# Nanobody design against a DUF1398 family protein from Flavobacterium muglaense

Target sequence: MFTLEQIKQAYDKVKTETDFTIYINELIALGIKGYDSMVADGRVVYYSNTDYEVSTDKKYDLLAIAPTANKERFIEYLVMHEGGQSDYFTFCEQAAQCGIYKWRIDITEMTCTYITKDGDALIIEKIN

Starting nanobody, numbered sequentially along the chain: EVQLVESGGGLVQAGGSLRLSCVASGIDIEGKAMAWYRQPPGNERDWVATILRRSETEADSVKGRFTVSRDNAKNTLYLQMNSLEPEDTATYYCWDYDSKIWGQGTLVTVSS

Computed backbone of the complex, before any changes:
């Protein structure tokens, strides 16, 4: 069973390496199938092929998630964020305003999926 | 200077297909976020589809019928439009998120 300490050690390797693939390989070695980044409070929930999962602590005070998704506006914010024009918290605020509940990294599919409160996959991006 | 030139519009019957092109100059479109918008007669511009570095997504009203793509060698963005409906009648515009430049548009008219 993997622990938050093991995940942190894997993340620290990425800090000294610029390749996200190294991080993904470390997570695979731990038996991690993927993780959910929760927009409302910044928790990250790591899961496996079993019922086992671990969650980080909240990173910030609760953000209100808009009840209706705004895909077009979210794309604008996502483009800005991927271009380095917003920090992590600002992006989370913008995602919340656009109705994004979480985004999921699926290591098996190598995708990042932005998911609404209703469970709809709003945007699916390849991560490799 | 960035320029976007749309083409491929025209008159088509409902149920038909068209492929729109947007030829870019002054930028290299590879890996860049770009979009198609449309402006129906007498209405505001509506978002149609966006291509990102590693994904494509469309407005719900055209999902399953329209596909955005690009040919990096030709520096050209495409919009494949299938199962066209009269409500798809509009001037279609290419948009570059980085430069915030619009093309001049290409008119699509869908007749019943």
């Amino acid at each position: 069973m993997f622990t938050l300490e093991q995940i942190k050690q894997a993340y620290d390797k990425v800090k000294t390496e610029t390749d996200f693939t190294i991080y993904i390989n470390e997570l695979i070695a731990l038996g991690i199938k993927g993780y959910d980044s929760m927009v409302a409070d910044g928790r990250v929930v790591y899961y496996s092929n079993t019922d086992y999962e671990v969650s980080t602590d909240k990173k910030y005070d609760l953000l209100a998630i808009a009840p209706t998704a705004n895909k077009e506006r979210f794309i604008e914010y996502l483009v800005m964020h991927e271009g380095g024009q917003s920090d992590y918290f600002t992006f989370c605020e913008q995602a919340a305003q656009c109705g994004i509940y979480k985004w999921r990294i699926d290591i098996t599919e190598m995708t990042c999926t932005y998911i609404t409160k209703d469970g709809d996959a709003l945007i699916i991006e390849k991560i490799n | 200077e960035v320029q976007l030139v749309e083409s491929g519009g025209g008159l088509v019957q409902a149920g038909g297909s068209l492929r729109l092109s947007c030829v870019a100059s002054g930028i290299d479109i590879e890996g860049k976020a770009m979009a198609w918008y449309r402006q129906p007669p007498g209405n505001e511009r509506d978002w149609v589809a966006t291509i990102l570095r590693r994904s494509e997504t469309e407005a719900d009203s055209v999902k399953g019928r329209f596909t955005v793509s690009r040919d990096n060698a030709k520096n050209t963005l495409y919009l494949q439009m299938n199962s066209l409906e009269p409500e798809d009648t509009a001037t279609y515009y290419c948009w570059d998120y980085d430069s915030k430049i619009w093309g001049q548009g290409t008119l699509v008219t869908v007749s019943s």

All structures and binding effects described here are computed predictions, and none was measured.

## CDR3 and CDR2 at the target's helix and strand

The first variant, Y97F in CDR3, had much lower predicted affinity than the starting design. Phenylalanine rested against target V79 just as tyrosine had, so the contacts did not explain the cost of removing the hydroxyl. The starting design remained the template, the best design so far and the basis for each new variant.

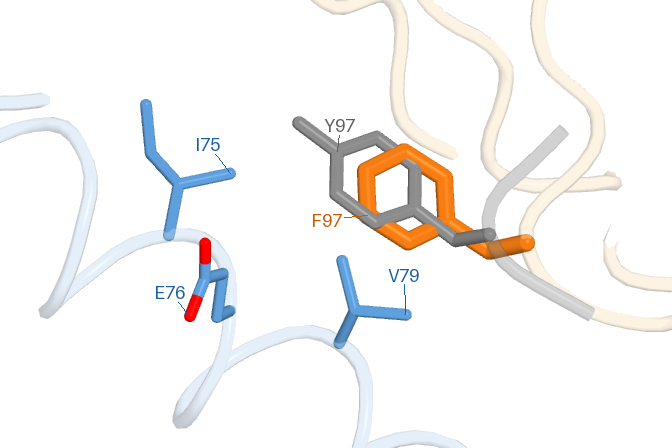
Y97F near target I75, E76 and V79, with the old side chain gray, the new one orange and target residues blue. Each close-up shows one of several predicted models, with close polar atoms joined by dashes; the text goes by what most predictions agree on, which may be fewer bonds.

S55Y in CDR2 was predicted to weaken binding greatly. Serine had sat against target E125, whereas tyrosine lay on I123 and I124 of the same strand, and binder T57 lost touch with target I75. The larger side chain may have disturbed how the loop was seated.

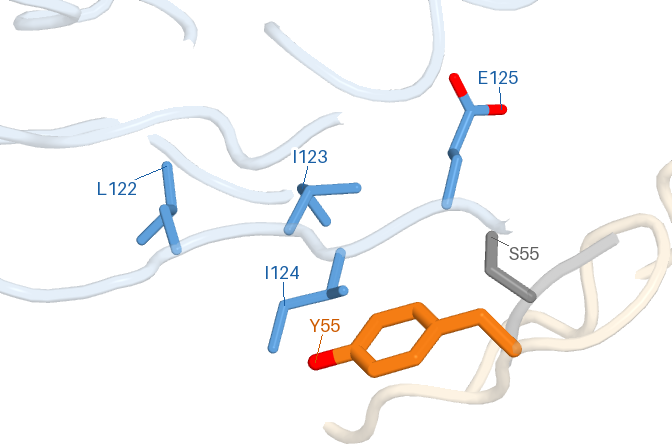
S55Y beside target L122 through E125.

Combining T50V in CDR2 with Y97N lowered predicted affinity sharply. The nanobody shifted: position 50 moved from target I75 to V79, which N97 still touched and binder L52 now leaned on, along with L78. Hydrogen bonds from binder Y37 to target E72 and binder T57 to target K71 disappeared, as did binder R54's contact with target K126. Binder D46 also came near target E72, a probably unfavorable meeting of negative charges.

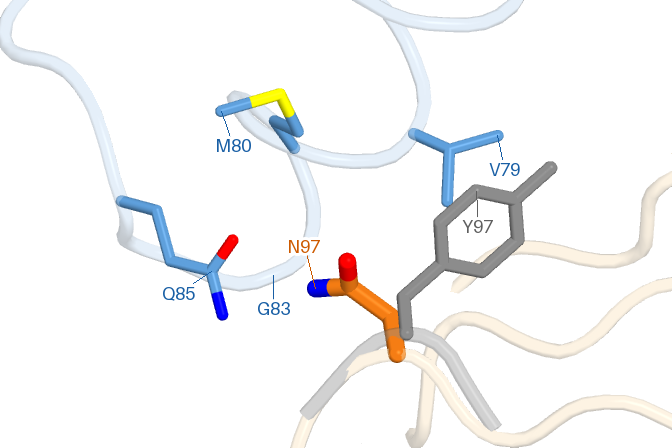
Y97N near target V79, M80, G83 and Q85, with the old binder overlaid on the new pose.

E58Y in CDR2, together with Y97F, also gave far lower predicted affinity. In the template, E58 made a backbone hydrogen bond to target K71, but this variant could not be placed reliably on the target. Y97F had been costly alone, so the share due to E58Y was unclear.

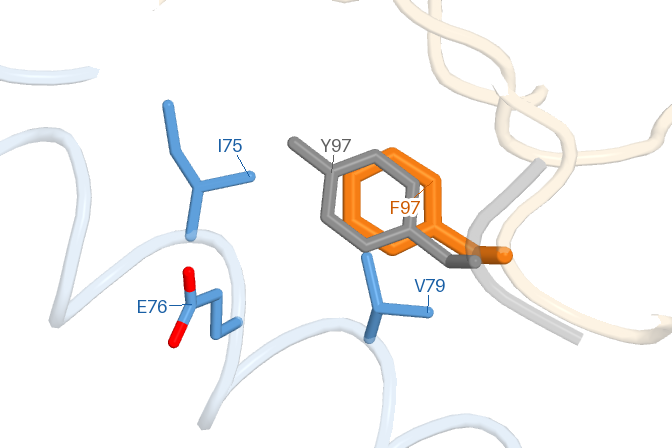
Y97F with target I75, E76 and V79.

The CDR2 swaps L52V and R54S were predicted to weaken binding severely. Binder L52 had only grazed target I75, L78, V79 and E125, while R54 lay against target K126 and N128. Shortening both may have removed support, though no dependable pose emerged to show it.

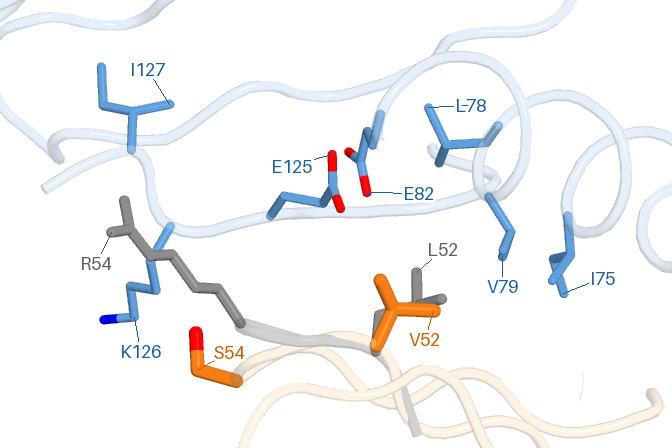
L52V and R54S overlaid on the template's pose, near target I75, L78, V79, E125 and K126.

With Y97S alone, predicted affinity fell steeply, and the binding position became uncertain. Serine offers a hydroxyl without the ring that had covered target V79. Taken with Y97F, this suggested that both parts of the tyrosine mattered.

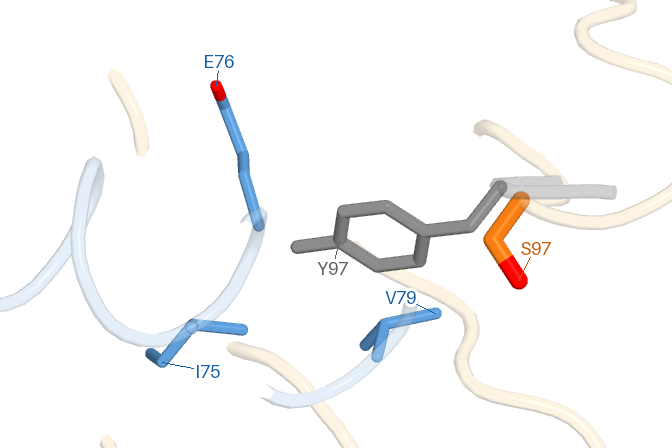
Y97S overlaid on the template's pose, beside target I75, E76 and V79.

## CDR2 and its neighbors, from the helix to the target's C-terminus

T57V in CDR2 was predicted to strengthen binding, and this variant became the template. Threonine had hydrogen-bonded to target K71 and touched I75. Valine, similar in shape but with a methyl in place of the hydroxyl, gave up that bond and nestled against K71, I75 and I123. A nonpolar group probably suited the two isoleucines and the lysine's hydrocarbon stem better.

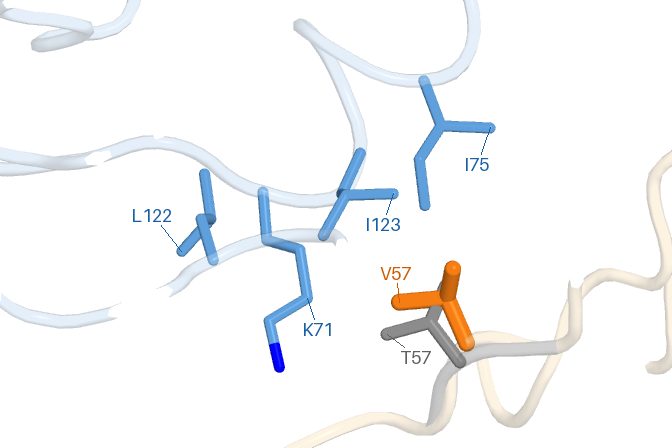
T57V among target K71, I75, L122 and I123.

Predicted affinity was lower when A33G in CDR1 accompanied R54Y. Glycine lost most of alanine's contact with target V79. In the new template, R54 touched target K126 and N128 and hydrogen-bonded to the N128 backbone, but tyrosine kept only the packing on N128. Added contacts from binder L52 to target V79 and binder Y97 to target E76 apparently did not compensate.

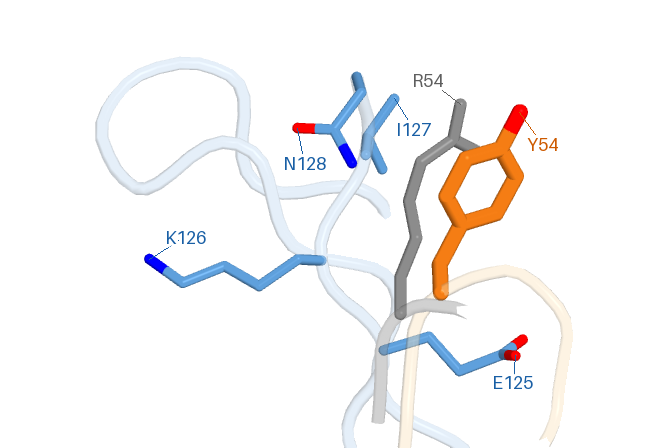
R54Y beside target E125 through N128.

R54Y with E58D was likewise predicted to weaken binding. Y54 made a backbone-to-backbone hydrogen bond with target N128 but no longer lay on K126. The shorter D58 scarcely reached target K71, and the backbone hydrogen bond there was lost. Either change could have been responsible.

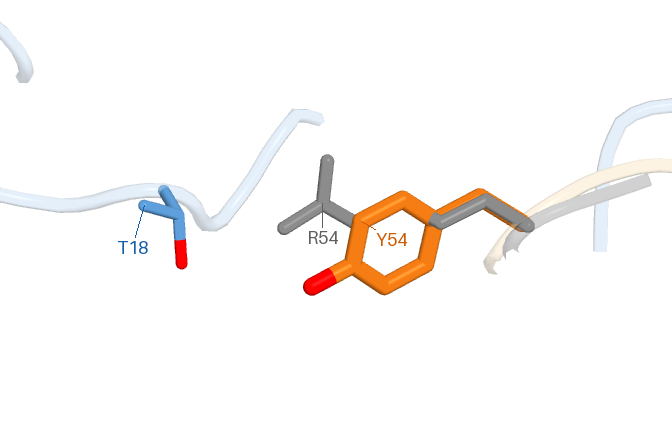
R54Y with target T18, the old binder overlaid on the new pose.

S55N plus V57P brought a large drop in predicted affinity. Asparagine stayed on target E125 and added a hydrogen bond to the I124 backbone, but proline kept only I75, losing valine's contacts with target K71 and I123. Proline also restricts the backbone, which may have strained the loop.

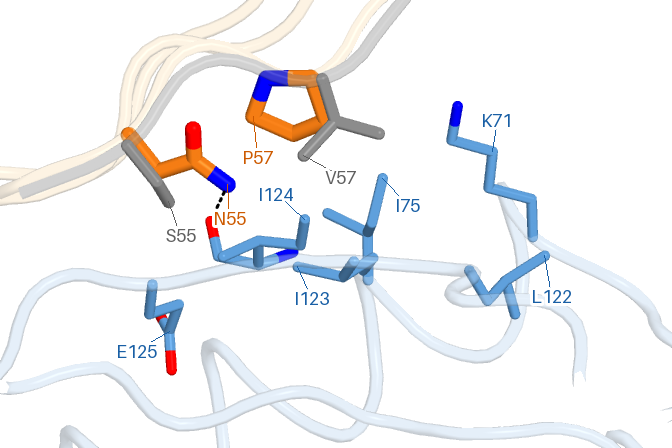
S55N and V57P facing target K71, I75 and L122 through E125.

The double swap S55Y and E58Y was predicted to weaken binding substantially. Y55 touched target I123 and E125 and hydrogen-bonded to the latter, while Y58 preserved the backbone bond to target K71. Binder R54, however, lost its bond to the target N128 backbone. As in the earlier S55Y variant, new contacts at 55 came with a loss nearby.

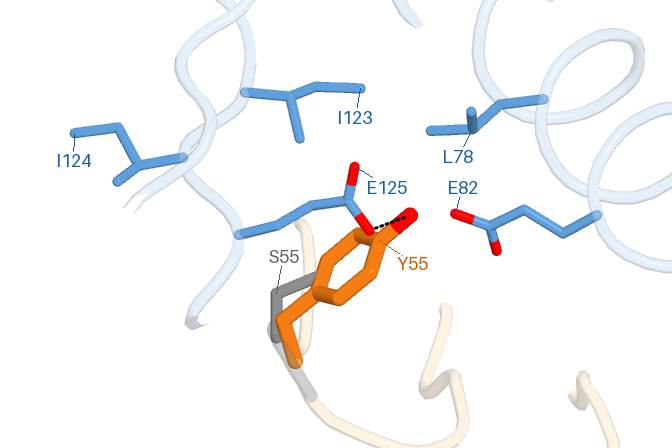
S55Y near target L78, E82 and I123 through E125.

Pairing S55Y with Y97T left predicted affinity far below the template's. No trustworthy pose was found, so the fate of their contacts with target E125 and V79 was unknown. The variant combined a swap already costly alone with removal of the ring at 97.

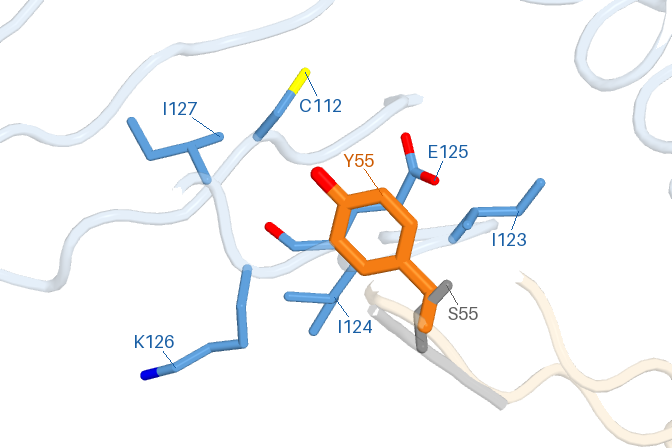
S55Y overlaid on the template's pose, near target C112 and I123 through I127.

For R54E with S55W, predicted affinity was lower. Glutamate reversed the charge at 54, lost target K126 and only brushed N128, without arginine's hydrogen bond. Tryptophan remained against target E125, but binder V57 parted from target I123. A new salt bridge between binder R53 and target E82 may have offset some of these losses.

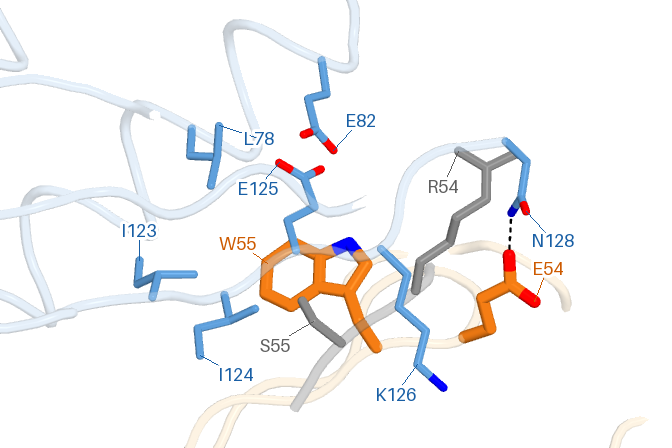
R54E and S55W with target L78, E82, I123 through K126, and N128.

A33I with S55W was predicted to weaken binding drastically. Both swaps put bulk where small side chains had met the target, at V79 and E125 respectively. Crowding was a plausible cause, but the modelled complex was too uncertain to confirm it.

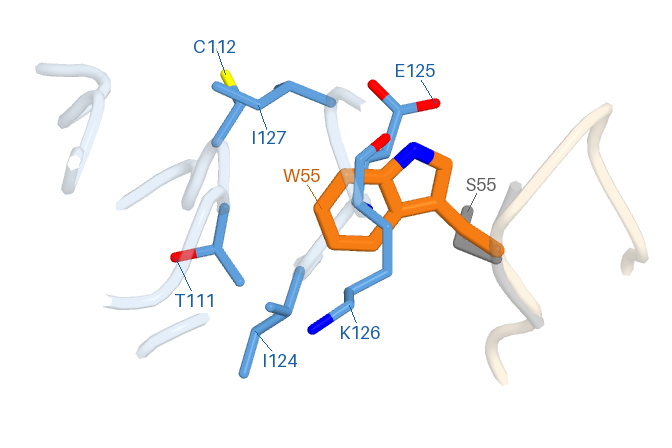
S55W overlaid on the template's pose, near target T111, C112 and I124 through I127.

On its own, S55R gave much lower predicted affinity. Arginine might have paired with acidic target E125, where serine had rested, yet no convincing pose formed. Size seemed to matter more here than complementary charge.

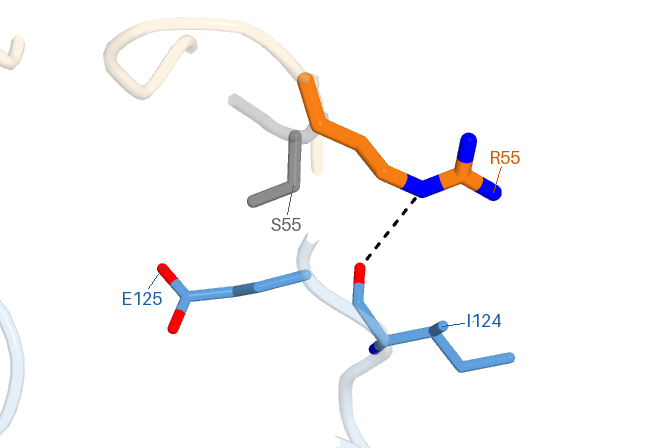
S55R next to target I124 and E125.

## The interface edge and the CDR2 strand contacts

D98G in CDR3 left predicted affinity essentially unchanged. Neither aspartate nor glycine made a lasting contact with the target, consistent with a position outside the binding surface. The swap was not carried forward.

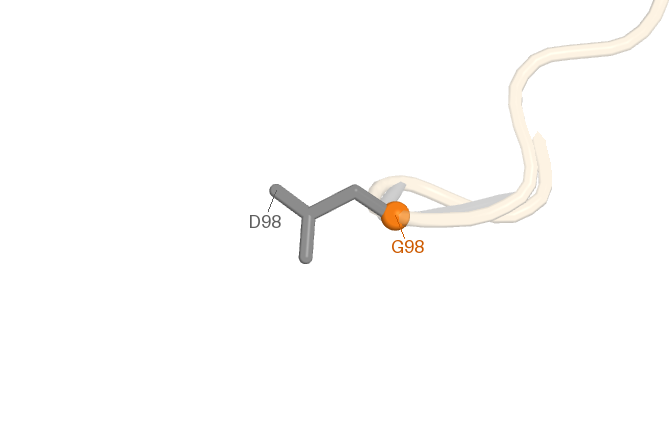
D98G, with no target residue close enough to be drawn.

Predicted affinity was higher with D28T in CDR1 and S55A, and both swaps entered the template. Position 28 had no stable target contact before or after. Alanine kept serine's place against target E125, while binder R54 exchanged its bond to the target N128 backbone for a backbone-to-backbone hydrogen bond with K126. A small nonpolar residue may have helped the loop settle against the strand, although neither swap was tested alone.

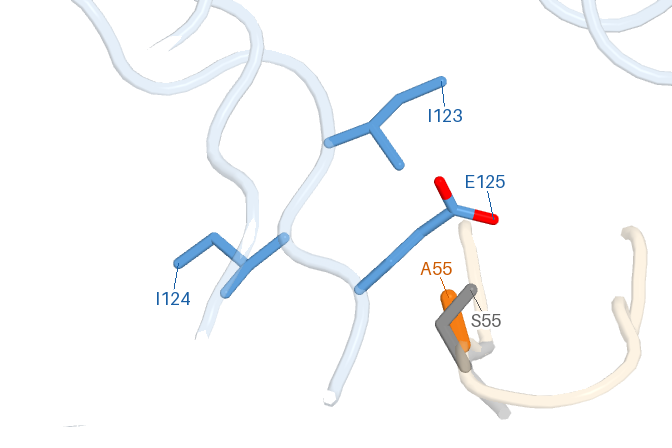
S55A beside target I123, I124 and E125.

A55M with V57Y was predicted to weaken binding by a wide margin. Methionine left target E125 and only skimmed I124 and K126. Tyrosine retained target I75 and I123 and bonded to the I124 backbone, but lost K71. Binder R54 came away from target K126, and the template's salt bridge from binder D60 to target K71 broke. Despite new contacts from binder L52 to target V79 and binder R53 to target E82, the added bulk seemed to unseat the loop.

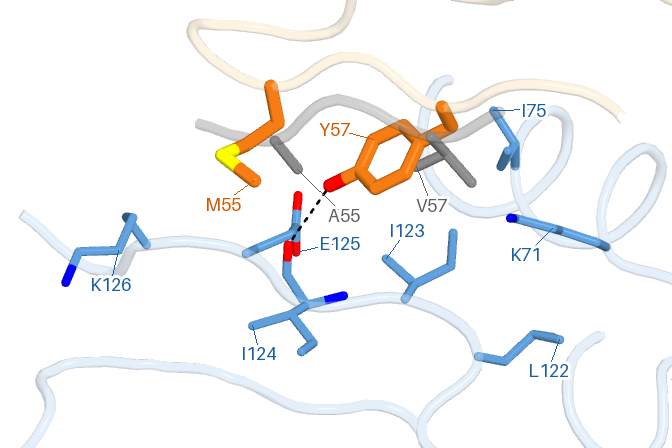
A55M and V57Y facing target K71, I75 and L122 through K126.

## What this target favors

The best design carried D28T, S55A and T57V, and had a confidently modelled interface and much higher predicted affinity than the start.

Final sequence: EVQLVESGGGLVQAGGSLRLSCVASGITIEGKAMAWYRQPPGNERDWVATILRRAEVEADSVKGRFTVSRDNAKNTLYLQMNSLEPEDTATYYCWDYDSKIWGQGTLVTVSS

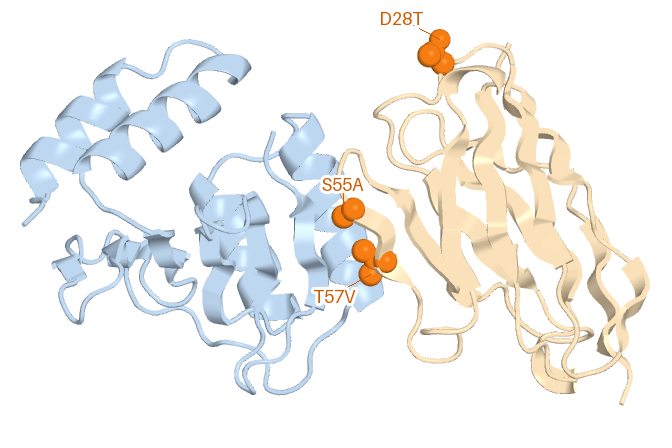
The final complex, with the target pale blue, the binder pale orange and side chains that differ from the start as orange spheres.

The predictions favor a binder that spans the target's K71–V79 helix and I123–K126 strand. On the helix, framework W47 covered target K71, E72 and I75, and binder T50 also touched I75. Polar support came from binder Y37 bonding to target E72, and from binder E58 and D60 engaging target K71. Binder A33 and Y97 met target V79, and tyrosine was preferred at 97 even over phenylalanine.

Toward the strand, the predictions favor a compact hydrophobic valine at binder position 57, a small residue such as alanine at 55, and retaining R54 against target K126, although R54 was only ever replaced alongside another swap. They argue against replacing Y97, against proline or tyrosine at 57 in the combinations tried, and against enlarging position 55. Every variant with a residue larger than serine there had lower predicted affinity, even when it gained a hydrogen bond.